A nanobody against an alphaproteobacterial DNA-binding protein

An aspartate at the end of a loop, just ahead of a short helix, marks this site on a DNA-binding protein from Alphaproteobacteria. The effect of every sequence change below is inferred from computed structures, so neither structures nor outcomes are measured.

Target: MSDAPSTIAPEFAGFFAALQERALAFPCCDTCARFHWYPMKACPHCRSSVISWRRIAGTGSLYSWTTVRHAFDPAWRDRLPYIVALVEFPDAPGVRLIANVAADPESLAIGMAVTPCFDDGVAIGKSGVTFVPAGNA

Starting nanobody: QVQLVESGGGLVQPGGSLRLSCVASGFTDSVYSMNWFRQAPGKEREFVAGVHNEYDALYYADSVKGRFTVSRDDAKNTVYLQMNSLKPEDTGVYYCKRYDDELARYLWGQGTQVTVSS

Co-folded model of the target and the binder:
């Protein structure tokens, strides 16, 4: 019995494995303790090859975004307009993740807190995580 | 035809409560964000609170967190804004806002007046 190779890039396996557990993880150099994105075989800061996937608290900060008002994929037609954002993480300095934000564009502000929602199904053209503005209890 | 209708506004003393309703009709999309905005005289319209139904996400402007709560009743096509501990600064016309996929634009209701005064 033979299996076809996965189409997921092997360097991203740690990110997607954490998503299956509904968590965010990013590569962190064990030598210099600095995070980086995207995943690399050697630390871009100190060139060490000793890199671990570290889970972080999921709260992010909204760095920048754009509103998409046109969908080429029919599966996105009912979700317009949607937001594509860069999200930073206080617990993983230097990481900026591209992800969707599910909110009204006029509710967004630079630096606002956002929290991850992990998709249960097939992610449509994205990382499998969508952010929402942080709610208060 | 698509329509948003707000109701529930009124005159209330500081510290009081009001519950606003936004009834949506004619929308066919299954994924939506429905949001409350308010406008005081001479000021720009500002975001108050909202809901995105796909993630059951509820979110609030800092000025209303802990005092206002958004909820929804999909069987009635209604989103509510429960406003507690009202302050004079909350005075304004409250609007609900929703994107209509068929018209490819945001729709606004006509608004409901909220006045918080002694």
């Amino acid at each position: 019995m033979s299996d076809a190779p996965s189409t997921i890039a092997p360097e991203f396996a740690g990110f997607f494995a954490a998503l299956q557990e509904r968590a965010l993880a990013f590569p962190c150099c064990d030598t210099c303790a600095r995070f980086h994105w995207y995943p690399m075989k050697a630390c871009p800061h100190c060139r060490s090859s000793v890199i671990s996937w570290r889970r972080i608290a999921g709260t992010g900060s909204l760095y920048s975004w754009t509103t998409v008002r046109h969908a080429f994929d029919p599966a996105w037609r009912d979700r317009l307009p949607y937001i594509v954002a860069l999200v930073e993480f206080p617990d993983a300095p230097g990481v900026r993740l591209i992800a969707n934000v599910a909110a009204d564009p006029e509710s967004l502000a630079i630096g606002m807190a956002v929290t991850p929602c992990f998709d249960d199904g097939v992610a449509i053209g994205k990382s499998g995580v969508t952010f929402v503005p942080a709610g208060n209890a | 035809q698509v329509q948003l209708v707000e109701s529930g506004g009124g005159l209330v003393q500081p510290g009081g409560s009001l519950r606003l309703s936004c009834v949506a009709s004619g929308f066919t999309d299954s994924v939506y964000s429905m949001n409350w905005f308010r406008q005081a005289p001479g000021k720009e319209r500002e975001f108050v609170a909202g809901v995105h139904n796909e993630y059951d996400a509820l979110y609030y402007a800092d000025s209303v967190k802990g005092r206002f709560t958004v909820s929804r009743d999909d069987a009635k096509n209604t989103v509510y804004l429960q406003m507690n501990s009202l302050k004079p600064e909350d005075t304004g016309v409250y609007y609900c806002k929703r994107y209509d996929d068929e018209l490819a634009r945001y729709l606004w209701g006509q608004g409901t007046q909220v006045t918080v005064s002694s």

Numbering is sequential along each chain, without an antibody scheme. The aspartate is target Asp104, met by binder Asn35, Phe37 and Lys97. Binder CDR2 lies over target strand residues Cys117, Thr130 and Val132, while CDR3 reaches the target loop at Leu80 and Pro81. All replacements are in the binder.

Changing serine 33 to glycine in CDR1 produces weaker predicted binding. The serine only grazes target Asp104, yet the variant has no reliable pose. Added backbone flexibility may be responsible, as the lost contact explains little.

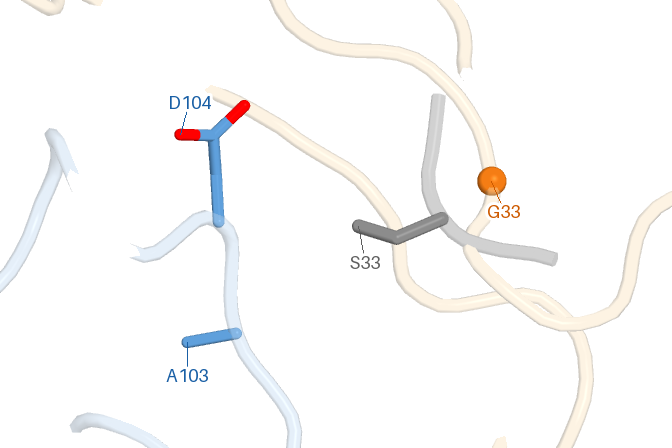
Serine 33 to glycine near target Ala103 and Asp104, with the old side chain gray, the new one orange and target residues blue. Only one of the repeated predictions is pictured each time, with dashes for its possible hydrogen bonds; only those that persist from model to model count as bonds in the text.

Serine 33 to arginine, with tyrosine 55 to phenylalanine in CDR2, brings a predicted loss of affinity. Binder Tyr55 lies against target Ala102, Cys117, Thr130 and Val132 and hydrogen-bonds to Asp119 and Thr130. Phenylalanine lacks the hydroxyl for those bonds, but the bulky arginine could equally explain the uncertain pose.

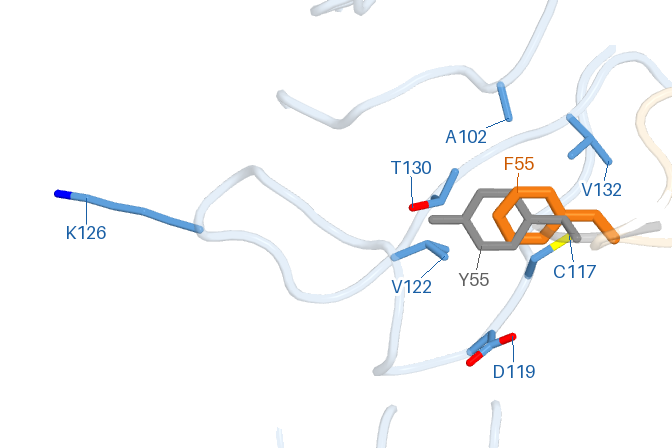
Tyrosine 55 to phenylalanine among target Ala102, Cys117, Asp119, Thr130 and Val132.

With tyrosine 99 to threonine in CDR3, the complex is likely much looser than the starting one. The ring rests on target Leu80 and Pro81, and no convincing pose forms without it. Threonine is probably too short to cover this nonpolar patch.

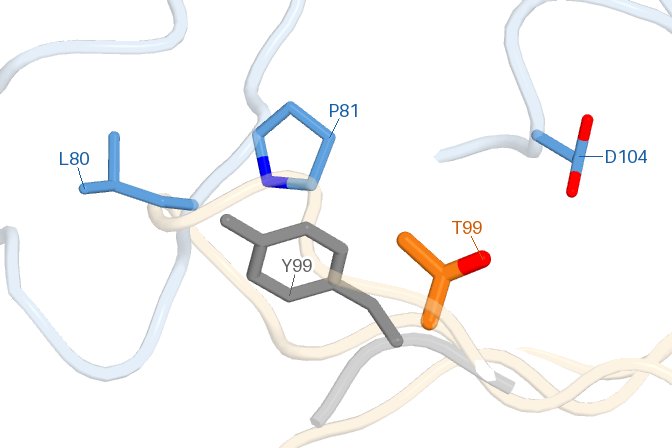
Tyrosine 99 to threonine beside target Leu80 and Pro81, overlaid on the earlier pose.

Against the starting design, aspartate 101 to threonine in CDR3 is predicted to make a better binder. The aspartate brushes target Asp78, whereas threonine lightly touches Arg77 and Leu80. Relief of charge repulsion may outweigh the packing lost elsewhere, by binder Phe37 and Lys97 on target Asp104 and binder Tyr55 on target Ala102. This becomes the best design so far.

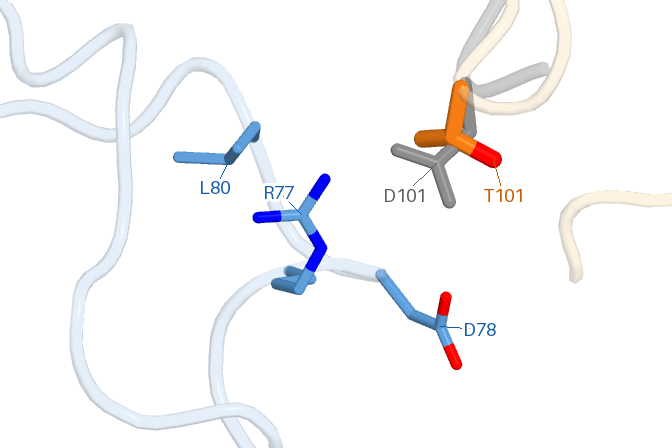
Aspartate 101 to threonine near target Arg77, Asp78 and Leu80.

Tyrosine 99 to leucine, with tyrosine 106 to arginine, is expected to weaken binding greatly. Both CDR3 rings lie by target Pro81, though binder Tyr106 only skims it. Aromatic faces suit proline, which may explain why this variant finds no dependable pose, but the replacements cannot be judged separately.

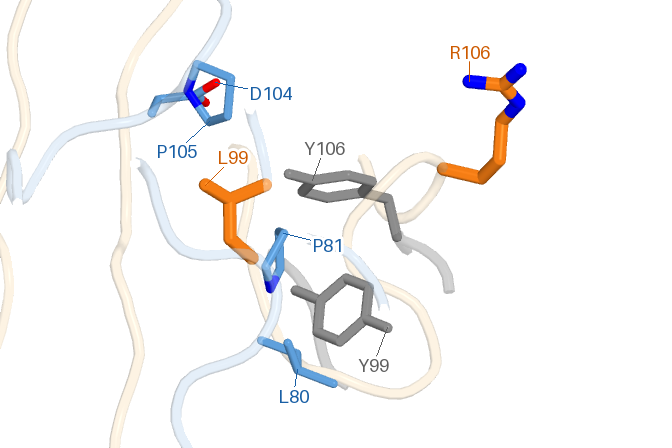
Tyrosine 99 to leucine and tyrosine 106 to arginine near target Leu80, Pro81, Asp104 and Pro105.

Together, tyrosine 59 to arginine in CDR2 and tyrosine 99 to phenylalanine produce far weaker predicted binding. Binder Tyr59 sits against target Ala103, Asp104, Ser107 and Pro133 and hydrogen-bonds to the Asp104 backbone. Flexible arginine may fit there poorly, although the hydroxyl lost at binder position 99 could also contribute to the unresolved pose.

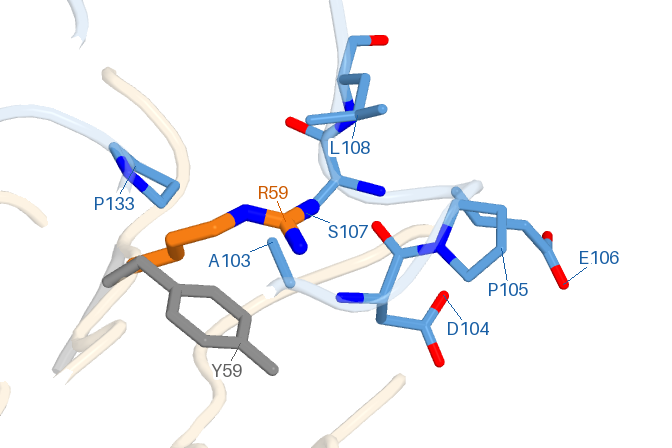
Tyrosine 59 to arginine among target Ala103, Asp104, Ser107 and Pro133, overlaid on the earlier pose.

Glutamate 54 to aspartate and alanine 57 to leucine, both in CDR2, bring a large predicted affinity loss. The glutamate forms a salt bridge with target Arg79, and the alanine meets target Val132. The variant cannot be placed reliably, perhaps because aspartate falls short or leucine crowds the strand.

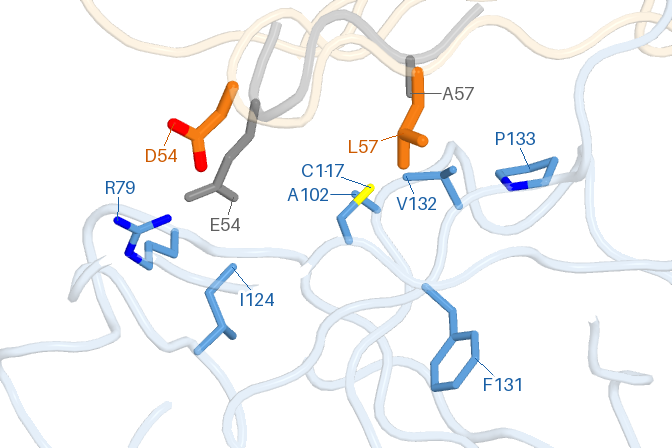
Glutamate 54 to aspartate and alanine 57 to leucine near target Arg79 and Val132, overlaid on the earlier pose.

The complex bearing tyrosine 55 to methionine and threonine 101 to tyrosine is likely much looser than with the best design so far. Methionine cannot reproduce the tyrosine's hydrogen bond to target Asp119, and the new ring adds bulk near target Arg77 and Leu80. Either could leave the pose undefined.

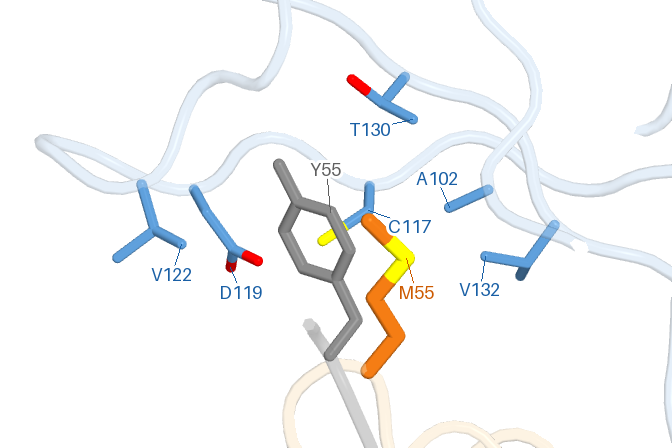
Tyrosine 55 to methionine near target Cys117, Asp119 and Thr130.

Tyrosine 55 to serine, with lysine 97 to arginine in CDR3, is predicted to leave a much poorer binder. The lysine forms salt bridges with target Asp104 and Glu106. Arginine keeps the charge but alters its geometry, while serine gives up the ring lying on target Cys117 and Thr130. No trustworthy pose emerges to separate these effects.

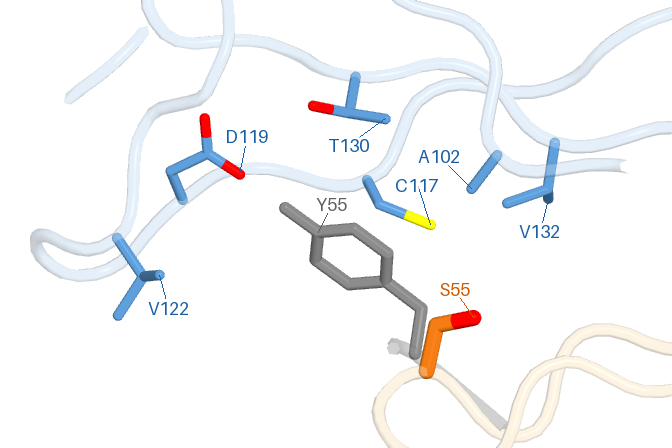
Tyrosine 55 to serine near target Cys117, Asp119 and Thr130, overlaid on the earlier pose.

Asparagine 35 to serine in CDR1, with tyrosine 55 to glutamate, is expected to weaken binding sharply. The asparagine hydrogen-bonds to target Asp104, while the glutamate would bring negative charge toward target Asp119. Repulsion is plausible, but the variant's placement is too uncertain to tell.

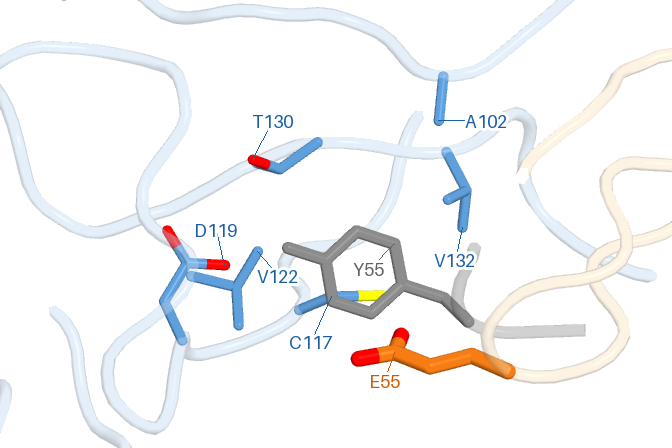
Tyrosine 55 to glutamate near target Cys117, Asp119 and Thr130, overlaid on the earlier pose.

On its own, tyrosine 55 to serine produces far weaker predicted binding. The serine leaves target Cys117, Thr130 and Asp119 and merely brushes Val132 and Pro133. The nanobody shifts, gaining contacts with target Val132, Ala134 and Asn136, while binder Asn35 loses target Asp104 and binder His52 loses target Ala102. The tyrosine thus appears to hold the wider interface in register.

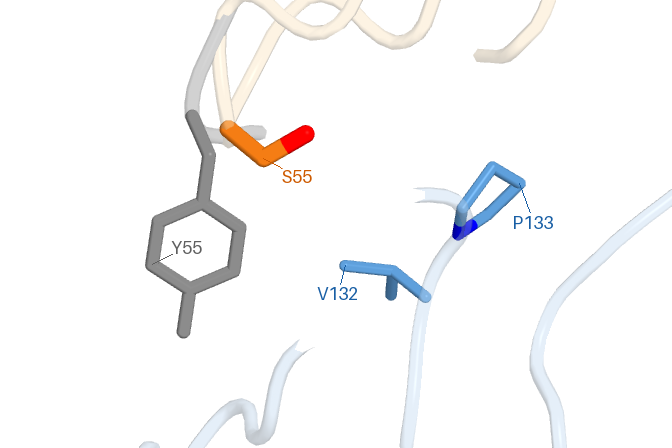
Tyrosine 55 to serine near target Val132 and Pro133, with the earlier binder overlaid on the variant's pose.

Alanine 57 to threonine brings a large predicted drop in affinity. Both side chains touch target Val132, and binder Asp29 now approaches the like-charged target Asp78. A hydroxyl may be unwelcome against valine, but the contacts do not explain so large an effect.

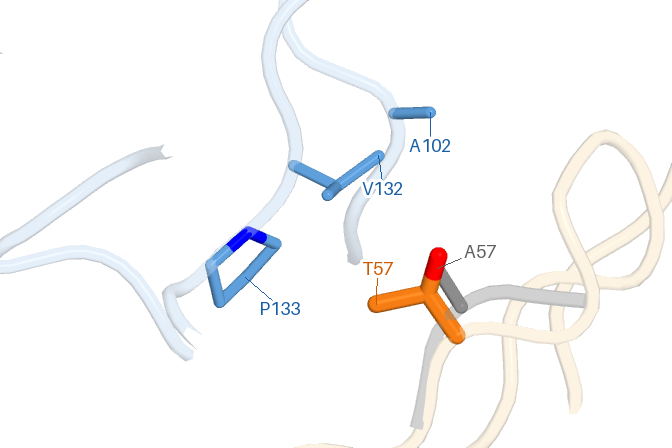
Alanine 57 to threonine beside target Ala102, Val132 and Pro133.

With alanine 57 to arginine, the complex is likely far looser than with the best design so far. No credible pose remains, and a long, charged side chain presumably suits target Val132 poorly.

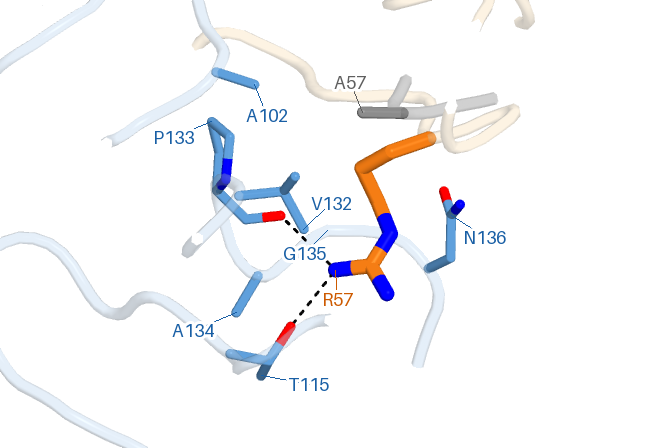
Alanine 57 to arginine near target Val132, Pro133 and Ala134.

Glutamate 54 to isoleucine, with tyrosine 55 to valine, is predicted to make a much poorer binder. These nonpolar side chains can form neither the salt bridge to target Arg79 nor the hydrogen bond to target Asp119. Either loss might account for the unsettled pose.

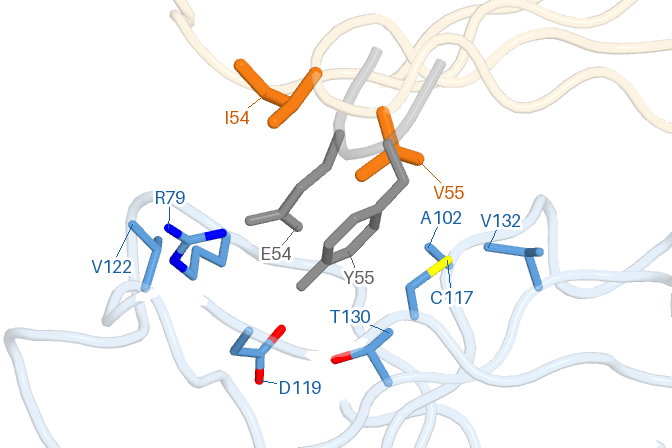
Glutamate 54 to isoleucine and tyrosine 55 to valine near target Arg79, Cys117 and Asp119, overlaid on the earlier pose.

Serine 33 to asparagine, with asparagine 35 to serine, is expected to strengthen binding. Binder position 33 has no stable target contact before or after. Binder Ser35 keeps the hydrogen bond and packing with target Asp104, which binder Phe37 touches again. The smaller serine may let the aspartate settle closer, though neither replacement can take sole credit. Both join Thr101 in the best design so far.

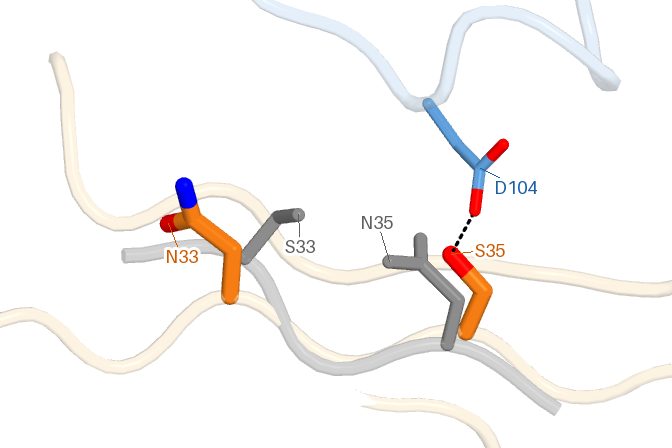
Serine 33 to asparagine and asparagine 35 to serine near target Asp104.

Histidine 52 to lysine and tyrosine 59 to phenylalanine, both in CDR2, produce far weaker predicted binding. Lysine keeps the histidine's contact with target Ala102 but loses Ala103. Phenylalanine occupies the tyrosine's place but cannot hydrogen-bond to the backbone of target Asp104. The missing bond is a plausible cause, as is the new charge.

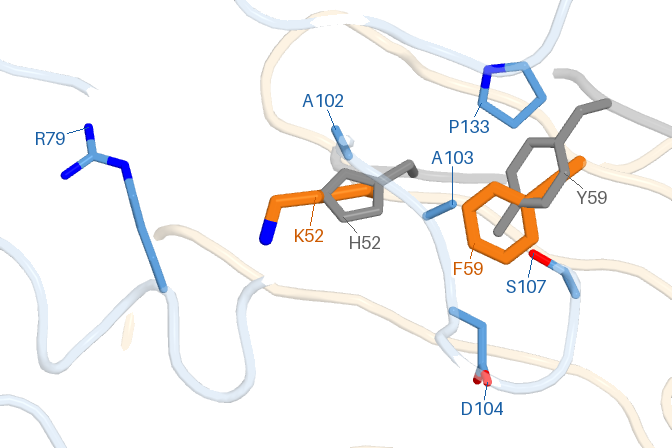
Histidine 52 to lysine and tyrosine 59 to phenylalanine near target Ala102, Ala103, Asp104 and Ser107.

Alanine 57 to valine, with tyrosine 99 to tryptophan, brings a predicted affinity gain. Valine meets target Val132 with threonine's shape but no hydroxyl. Tryptophan keeps target Leu80 and Pro81 covered and also reaches Arg69. Either may help, despite binder Arg45 losing a salt bridge with target Glu106 and binder Asp29 nearing target Asp78. Both replacements are carried forward.

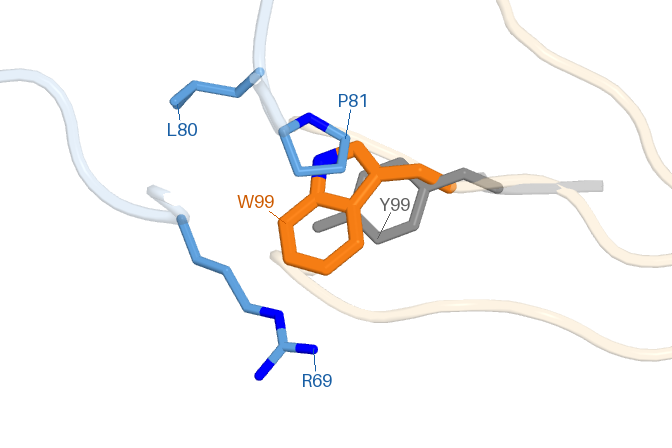
Tyrosine 99 to tryptophan against target Arg69, Leu80 and Pro81.

With valine 31 to lysine in CDR1 and leucine 58 to threonine in CDR2, the complex is likely about as tight as with the best design so far. The valine grazes target Asp78, whereas lysine lies near the like-charged Arg79. Threonine, like leucine, only skims the target's tail at Asn136. New packing of binder Phe47 on target Asp104 and binder Tyr55 on target Val132 may offset any repulsion. Neither replacement is kept.

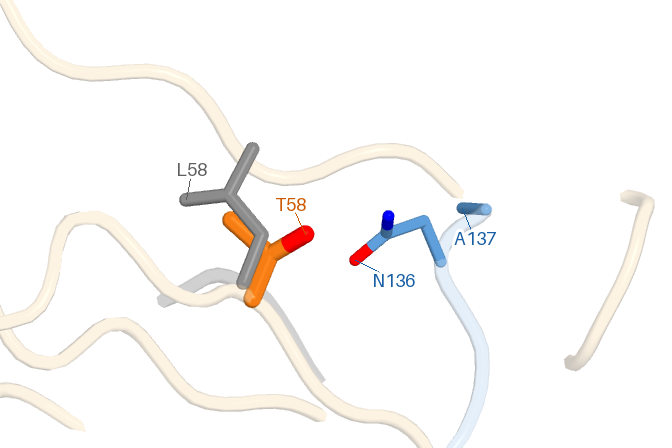
Leucine 58 to threonine near target Asn136 and Ala137.

The best design overall carries Asn33, Ser35, Val57, Trp99 and Thr101. It is predicted to bind far better than the start, with moderate confidence in the modelled interface.

Final nanobody: QVQLVESGGGLVQPGGSLRLSCVASGFTDSVYNMSWFRQAPGKEREFVAGVHNEYDVLYYADSVKGRFTVSRDDAKNTVYLQMNSLKPEDTGVYYCKRWDTELARYLWGQGTQVTVSS

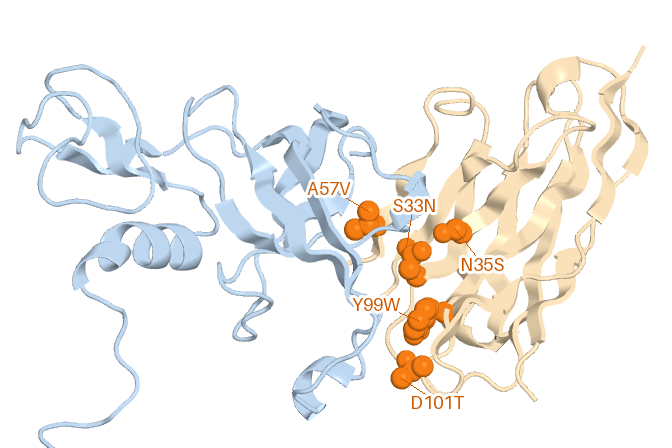
The final complex, with the target pale blue, the binder pale orange and side chains that differ from the start as orange spheres.

The predictions favor surrounding target Asp104 with a small hydrogen-bond donor at binder position 35, phenylalanine at 37, a tyrosine at 59 that bonds to the target backbone, and a lysine at 97 that also pairs with target Glu106. They favor tyrosine at binder position 55 over target Cys117 and Thr130, a compact nonpolar residue at 57 against target Val132, and a large aromatic at 99 over target Leu80 and Pro81. Binder His52 by target Ala102 and binder Glu54 by target Arg79 are worth keeping, though they, like positions 59 and 97, are changed only in pairs. The predictions argue against glycine at binder position 33, small side chains at 55 or 99, polar or charged ones at 57, and an acid at 101 beside target Asp78.